# Minibinder design against an Actinomycetota cyclase family protein

The target was a cyclase family protein from Actinomycetota.

Target sequence: MTRVVDLTQPLGPATPGWPGEAPLAATVRWTVAADGAYGRRLDLPEHLGTHFDAPAHFAADGATVEAIAADRLVVPARVIDIAARCADDPDAVLTADDVEAHEAEHGPLPVGAALLARTGWDRHLGDPARYVGDLRFPGFGADAAALAVARGLAGIGIDTLSVDRGTDAAFPVHRTALPAGLWQLEGLVGLDALPPSGTTLVVGVPPVVAASGFPARVLALLPG

Starting binder sequence: MPPSYSDEELEEKLKEELGFGSFEAKRFVDVFESQRRSFGLSNEDAIDVIMEQSKEYLKDYKGISDEEYEEIRERLRRFVR

The two are predicted to dock like this:
């Protein structure tokens, strides 16, 4: 029996975002009691919570969210765990050496797969100020991003606010992966439940026309 | 003492000096402020840290020469002094 792990944080007004970004706002339009149905209007940035980054986010001619083929959204996932390193160093990165070590133990990264970095940073989501960490949080190293491109991956993902380490002001990972056509997942949770290999990732991003990204329901399917 | 410039003024200075767009300028200021708070750096030292972190990007994507880089770094240091 397939086991399902939900890798998605709740999305709401308290969801941590980049400093200076307005939080999600909701306006109740109807209630069941008064109107016969419950409904709201939402105002949110495209890059909030557990969310998908399309190539268009950092590439002028890159694909927008609705143009990403569905078979790129259901892919094998590999998980590299650097949480022990990140526990004592908010500026830690996943490196090309970490990828090569993973491949030596678990086989090459499959073409079209996703590479997920587990930093353990989701433990801070109960305190949004700690999760944002004054922009000190782990990320991918630029060398690991280059390797993800070289391996022909569909995308990369992380359990922090950004695939780039918070102090990397030039966004080298975004500028490497997205122009090469990879997608990104940011703000994942629950990566500690996943094995290094054997996961199928399902990226439930709505095909929002012309969008640079959008919140997504991200699920991991594991063998029973 | 409050700084002699606002975040918006520093963003505009970065656009002028480095050819930044609004996204780049804001992110630079965000990280600049983080470095100051996290490490207790002077404004000038925080400029030095962030300029060094960005050096490859500035050369490769903004076309800023080594000579221009040093001149700009000194002007930004004076601006935030």
């Amino acid at each position: 029996m397939t086991r399902v792990v939900d890798l998605t944080q709740p999305l709401g007004p308290a969801t941590p975002g980049w400093p200076g970004e307005a939080p999600l706002a909701a306006t109740v339009r109807w209630t069941v009691a008064a109107d016969g149905a419950y409904g709201r209007r939402l105002d949110l940035p495209e890059h909030l919570g557990t969310h998908f980054d399309a190539p268009a986010h950092f590439a002028a001619d890159g694909a927008t969210v609705e143009a990403i083929a569905a078979d790129r959204l259901v892919v094998p996932a590999r998980v590299i765990d650097i949480a022990a390193r990140c526990a004592d160093d908010p500026d830690a990165v996943l490196t090309a050496d970490d990828v090569e070590a993973h491949e030596a133990e678990h086989g090459p990264l499959p073409v079209g797969a996703a590479l997920l970095a587990r930093t353990g940073w989701d433990r801070h989501l109960g305190d949004p100020a700690r999760y944002v960490g004054d922009l000190r949080f782990p990320g991918f190293g630029a060398d690991a991003a280059a390797l993800a491109v070289a391996r022909g991956l569909a995308g990369i993902g992380i359990d922090t606010l950004s695939v780039d380490r918070g102090t990397d002001a030039a966004f080298p990972v975004h500028r490497t992966a997205l122009p090469a056509g990879l997608w990104q997942l940011e703000g994942l949770v629950g990566l500690d439940a996943l094995p290094p290999s054997g996961t199928t990732l399902v990226v439930g991003v709505p095909p929002v026309v012309a969008a640079s990204g959008f919140p997504a329901r991200v699920l991991a399917l594991l063998p029973g | 003492m409050p700084p002699s410039y606002s975040d918006e003024e520093l963003e505009e200075k970065l656009k002028e000096e480095l050819g930044f767009g609004s996204f780049e300028a804001k992110r630079f200021v965000d990280v600049f402020e983080s470095q100051r708070r996290s490490f207790g750096l002077s404004n000038e030292d925080a400029i030095d840290v962030i300029m060094e972190q960005s050096k490859e990007y500035l050369k490769d994507y903004k076309g800023i020469s080594d000579e221009e880089y040093e001149e700009i770094r000194e002007r930004l240091r004076r601006f935030v002094r």

Nothing was measured experimentally; all structures and binding effects were computational predictions.

## 1. E24W, S34R, I50Y

E24W, S34R and I50Y were predicted to render the binder far less potent than the starting design. Binder Glu24 had formed a salt bridge with target Arg175, Ser34 had hydrogen-bonded to the backbone of target Asp134, and Ile50 had grazed target Ala169. The mutant could not be placed reliably, perhaps because larger side chains crowded these sites. The starting design remained the current lead.

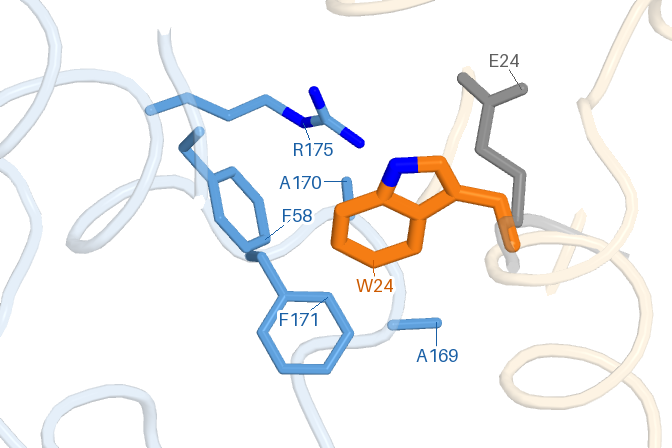
E24W overlaid on the earlier pose, with the old side chain gray, the new one orange, and target residues including Phe171 and Arg175 blue. Here and below, any dashes link polar atoms that lie close in one sampled model; the text goes by what most predictions agree on, which may be fewer bonds.

## 2. K26R, S54T

Given K26R and S54T, the binder was expected to bind about as well as the current lead. Binder Arg26 lost the lysine's hydrogen bond to the backbone of target Pro19, while Thr54, with its extra methyl group, gained packing against target Ala169 and Ala170. The effects may have offset each other, and neither replacement was kept.

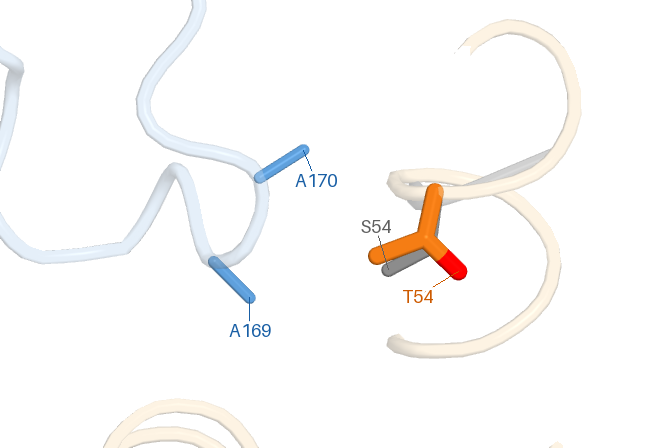
S54T beside target Ala169 and Ala170.

## 3. R27Y, F39Y

In the R27Y and F39Y mutant, predicted recognition of the target was far poorer. Binder Arg27 had lain against target Trp18 and Phe171, and binder Phe39 against target Arg136. No dependable pose emerged. Aromatic rings often favor a neighboring cation, so losing that charge was a plausible, though unisolated, cause.

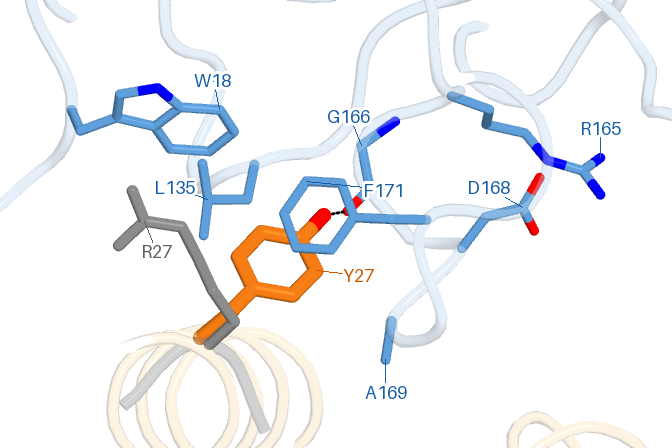
R27Y among target residues including Trp18, Leu135 and Phe171.

## 4. S4N, F32V

Per the model, S4N and F32V probably enhanced recognition of the target. Neither loop position 4 nor helix 2 position 32 touched it consistently, before or after, suggesting an indirect effect on how the binder sat. Binder Gln35 and Gln53 gained hydrogen bonds to the target backbone at Thr167 and Ala169, respectively. Target Ala170 gained contact with binder Phe28 and lost it with Tyr57, whose hydrogen bond to target Arg175 also disappeared. This mutant became the current lead.

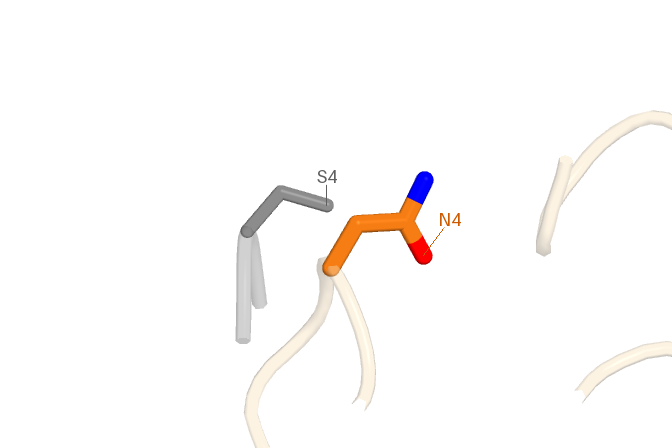
S4N, with no target residue near enough to draw.

## 5. F28I, R37Y

There was reason to expect that F28I and R37Y made binding much weaker. Binder Phe28 had covered target Ala169 and Ala170, while Arg37 had formed a salt bridge with target Asp134. The mutant's placement was uncertain; losing either the broad ring or the charge pair could have been responsible.

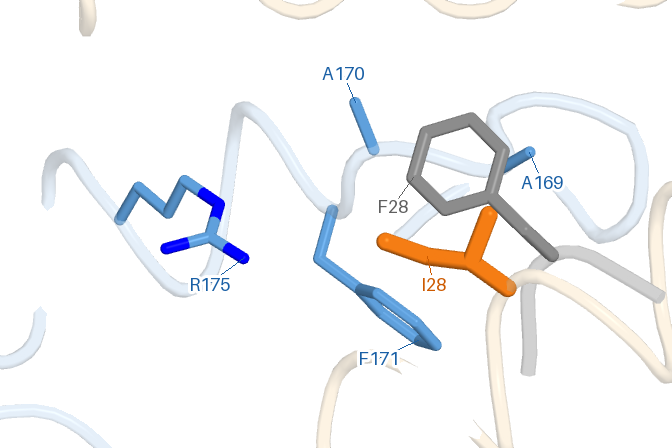
F28I near target Ala169, Ala170, Phe171 and Arg175.

## 6. D30Q, Q35F

D30Q and Q35F rendered the binder more potent in the predictions. Binder Gln30 kept the hydrogen bond to target Trp18 and added one to the Pro19 backbone, plausibly through its longer reach. Binder Phe35 still packed against target Thr167 but gave up the hydrogen bond there. Elsewhere, binder Ser38 gained hydrogen bonds to target Asp134 and Arg136, Phe39 reached target Thr167, and Glu24 lost its salt bridge. Both replacements were carried forward.

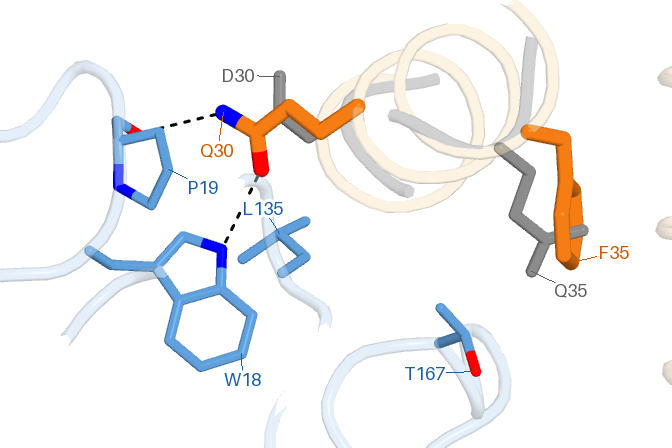
D30Q and Q35F with target Trp18, Pro19, Leu135 and Thr167.

## 7. R27K, Y57F

With R27K and Y57F, the binder was expected to bind far worse. Binder Lys27 stayed against target Trp18 and Phe171. Phe57, lacking a hydroxyl, lost the hydrogen bond to target Arg175 present in the current lead, and traded target Ala170 for Pro172. Binder Ser38 lost its hydrogen bonds and Phe23 left target Phe171, apparently outweighing gains such as the restored Glu24 salt bridge.

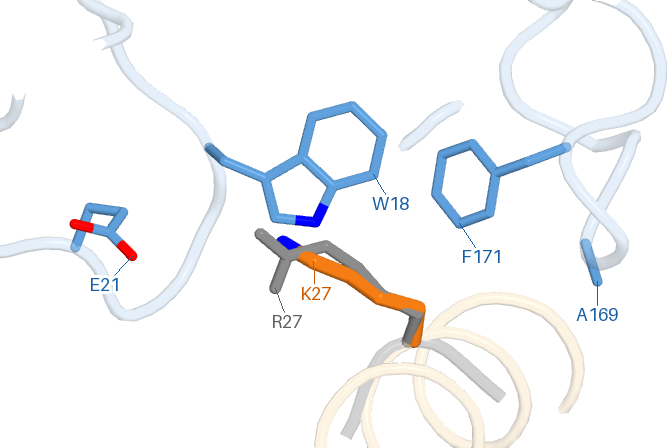
R27K with target Trp18, Glu21, Ala169 and Phe171.

## 8. E24Q, R27K, V31L

In the E24Q, R27K and V31L mutant, computed recognition was far poorer, and no trustworthy pose was found. Binder Glu24 had only brushed target Arg175, whereas Arg27 had met the target's aromatic pair and Val31 had rested on target Thr167 and Ala169. Leucine may have been too large against that loop, although it was not tested alone.

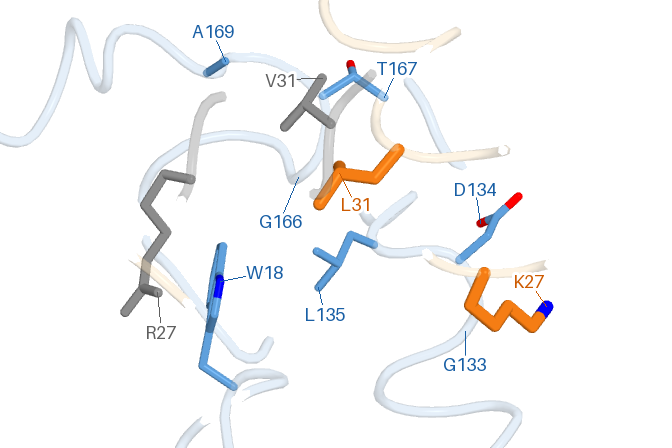
V31L and R27K near target residues including Trp18, Thr167 and Ala169.

## 9. F23L, F39H, I50F

According to the model, F23L, F39H and I50F probably impaired recognition severely. All three altered binder packing sites: Phe23 on target Phe58 and Phe171, Phe39 on target Arg136 and Thr167, and Ile50 on target Ala169. Without a credible pose for the mutant, the loss could not be traced to any one of them.

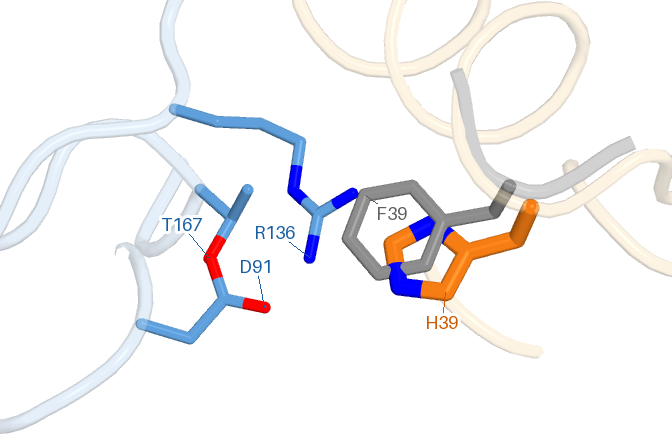
F39H beside target Asp91, Arg136 and Thr167.

## 10. R27K, F39M, Q53N

R27K, F39M and Q53N were expected to make binding neither appreciably stronger nor weaker. Binder Lys27 retained the aromatic contacts, and Met39 held target Arg136 but released Thr167. The shorter Asn53 lost the glutamine's hydrogen bonds to the target backbone at Thr167 and Ala169, which seemed dispensable in this combination. The current lead was unchanged.

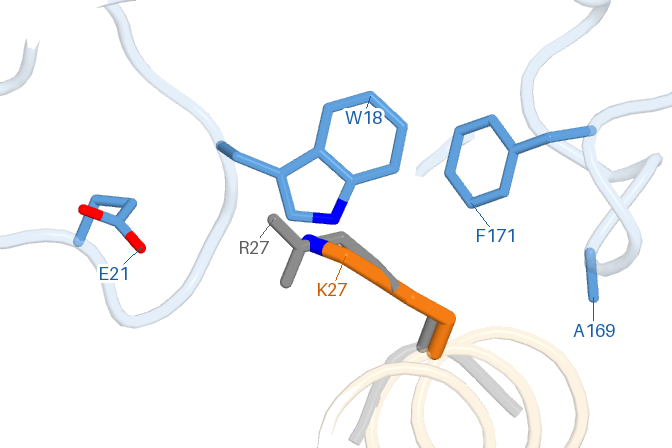
R27K near target Trp18, Glu21, Ala169 and Phe171.

## 11. Q30M, V31M, F39D

Q30M, V31M and F39D were predicted to render the binder far less potent, with its position on the target unresolved. Methionine could not reproduce the hydrogen bonding of binder Gln30 to target Trp18 and Pro19, and it added bulk at position 31. Binder Asp39 might have paired with target Arg136, but any such attraction failed to rescue the mutant.

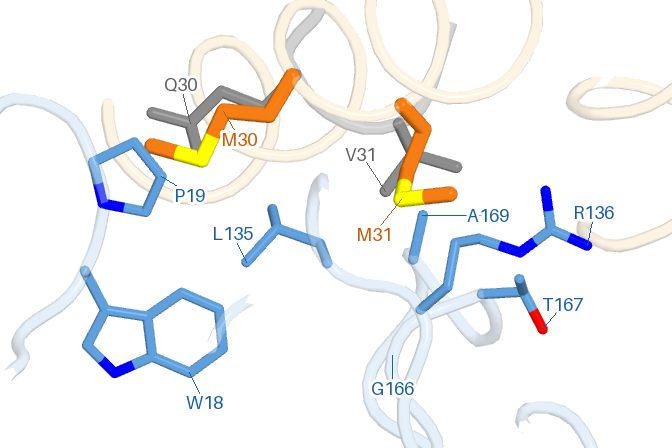
V31M and Q30M among target residues including Trp18, Pro19 and Thr167.

## 12. V31F, E33D, R37Q

Given V31F, E33D and R37Q, the binder was expected to bind worse. Binder Phe31 reached target Trp18, Leu135 and Phe171 but left Thr167, while binder Phe23, Phe28 and Ser34 each lost packing, as though the ring had displaced them. Gln37 gave up the salt bridge to target Asp134, and Asp33 lost a marginal contact with the same residue.

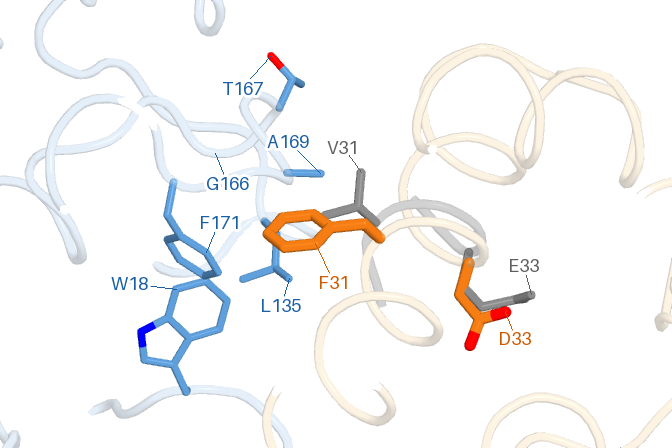
V31F and E33D with target residues including Trp18, Leu135 and Phe171.

## 13. R27K, R73K

In the R27K and R73K mutant, modelled recognition was far poorer. Binder Lys27 lay against target Trp18 and Phe171 just as arginine had, and position 73 in helix 4 made no lasting target contact in either form. The contacts did not explain the drop.

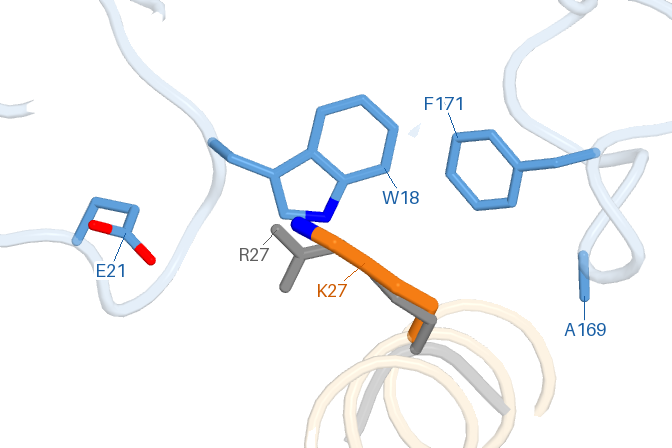
R27K alongside target Trp18, Glu21, Ala169 and Phe171.

## 14. E24A, F28N

Per the model, E24A and F28N probably impaired recognition greatly, leaving no convincing pose. Binder Glu24 had scarcely reached target Arg175, but Phe28 had packed against target Ala169. As with F28I, removing the ring may have cost useful nonpolar surface; asparagine also tends to destabilize helices.

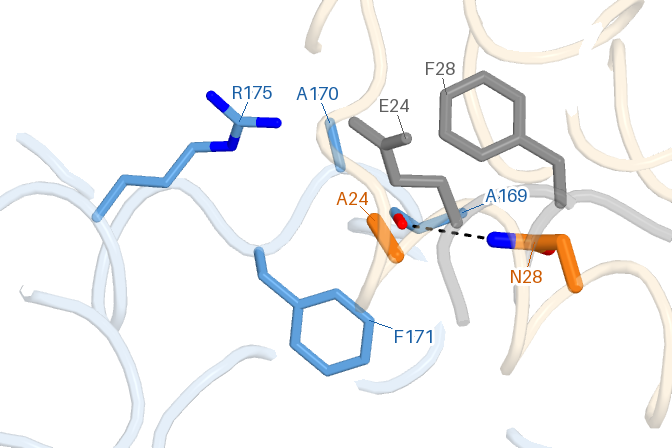
E24A and F28N near target Ala169, Ala170, Phe171 and Arg175.

## 15. K26R, R27K, F39Q

There was reason to expect that K26R, R27K and F39Q made binding stronger. Binder position 26 still had no stable target contact, Lys27 kept the aromatic contacts, and Gln39 retained target Arg136 while losing Thr167. A neutral polar side chain may have suited that charged neighbor, but no new contact accounted for the gain. This mutant became the current lead.

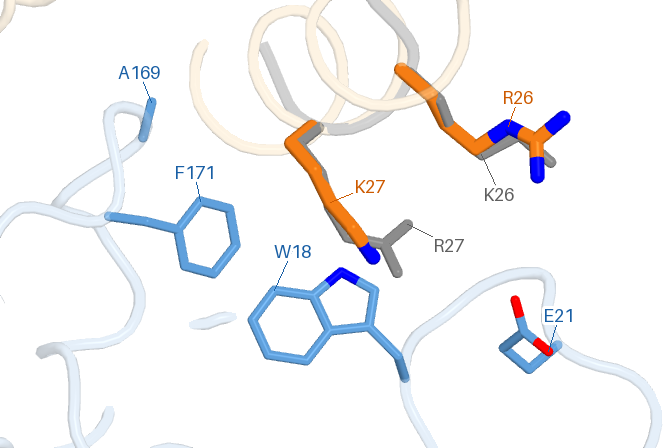
R27K and K26R with target Trp18, Glu21, Ala169 and Phe171.

## 16. E44M, Y57F, Y69H

E44M, Y57F and Y69H were computed to render the binder more potent. Binder Phe57 kept its packing against target Ala170 and Arg175 without the tyrosine's hydrogen bond, and binder Tyr61 newly settled against Arg175. Positions 44 and 69 stayed off the interface. Because Y57F had also appeared in the much poorer mutant 7, the surrounding sequence probably mattered. All three replacements were kept.

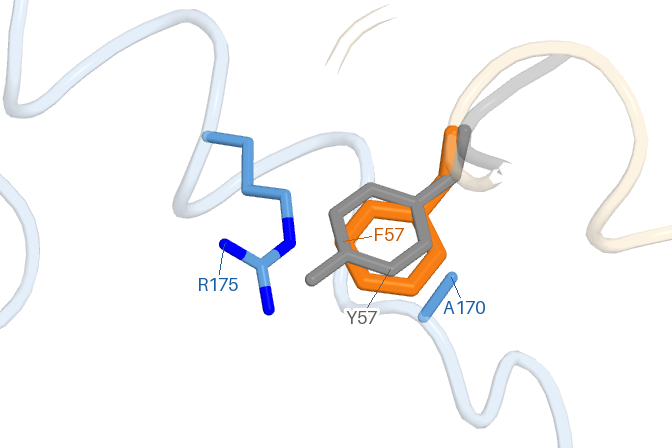
Y57F beside target Ala170 and Arg175.

## The final design and what the predictions favored

Mutant 16 was the best overall, with a confidently modelled interface and far better predicted binding than the start. It carried S4N, K26R, R27K, D30Q, F32V, Q35F, F39Q, E44M, Y57F and Y69H.

Final binder sequence: MPPNYSDEELEEKLKEELGFGSFEARKFVQVVESFRRSQGLSNMDAIDVIMEQSKEFLKDYKGISDEEHEEIRERLRRFVR

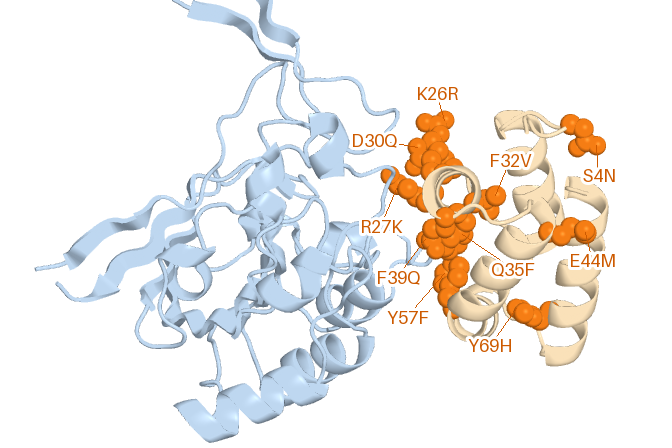
The final complex, with the target pale blue, the binder pale orange and side chains differing from the start as orange spheres.

The predictions favored an interface carried by binder helix 2. Its nonpolar contacts were aromatic Phe23 on target Phe58 and Phe171, Phe28 on target Ala169, Phe35 on target Thr167, and compact Val31 on both of those loop residues. Position 27 suited a long cation against target Trp18 and Phe171, although lysine had mixed outcomes. The favored polar residues were Gln30, hydrogen-bonding to target Trp18 and Pro19, and Ser34, Ser38 and positive Arg37 around target Asp134. Beside target Arg136, position 39 accepted phenylalanine, methionine or glutamine. From helix 3, Ile50 and Gln53 met the target loop around Ala169, and aromatic Phe57 and Tyr61 met target Arg175.

Since replacements were always combined, these preferences were inferences. The predictions argued against enlarging binder positions 31, 34 or 50, removing the rings at 23 or 28, or removing the positive charges at 27 or 37. Every mutant that replaced Glu24, or put tyrosine, histidine or aspartate at 39, was also predicted to bind far worse.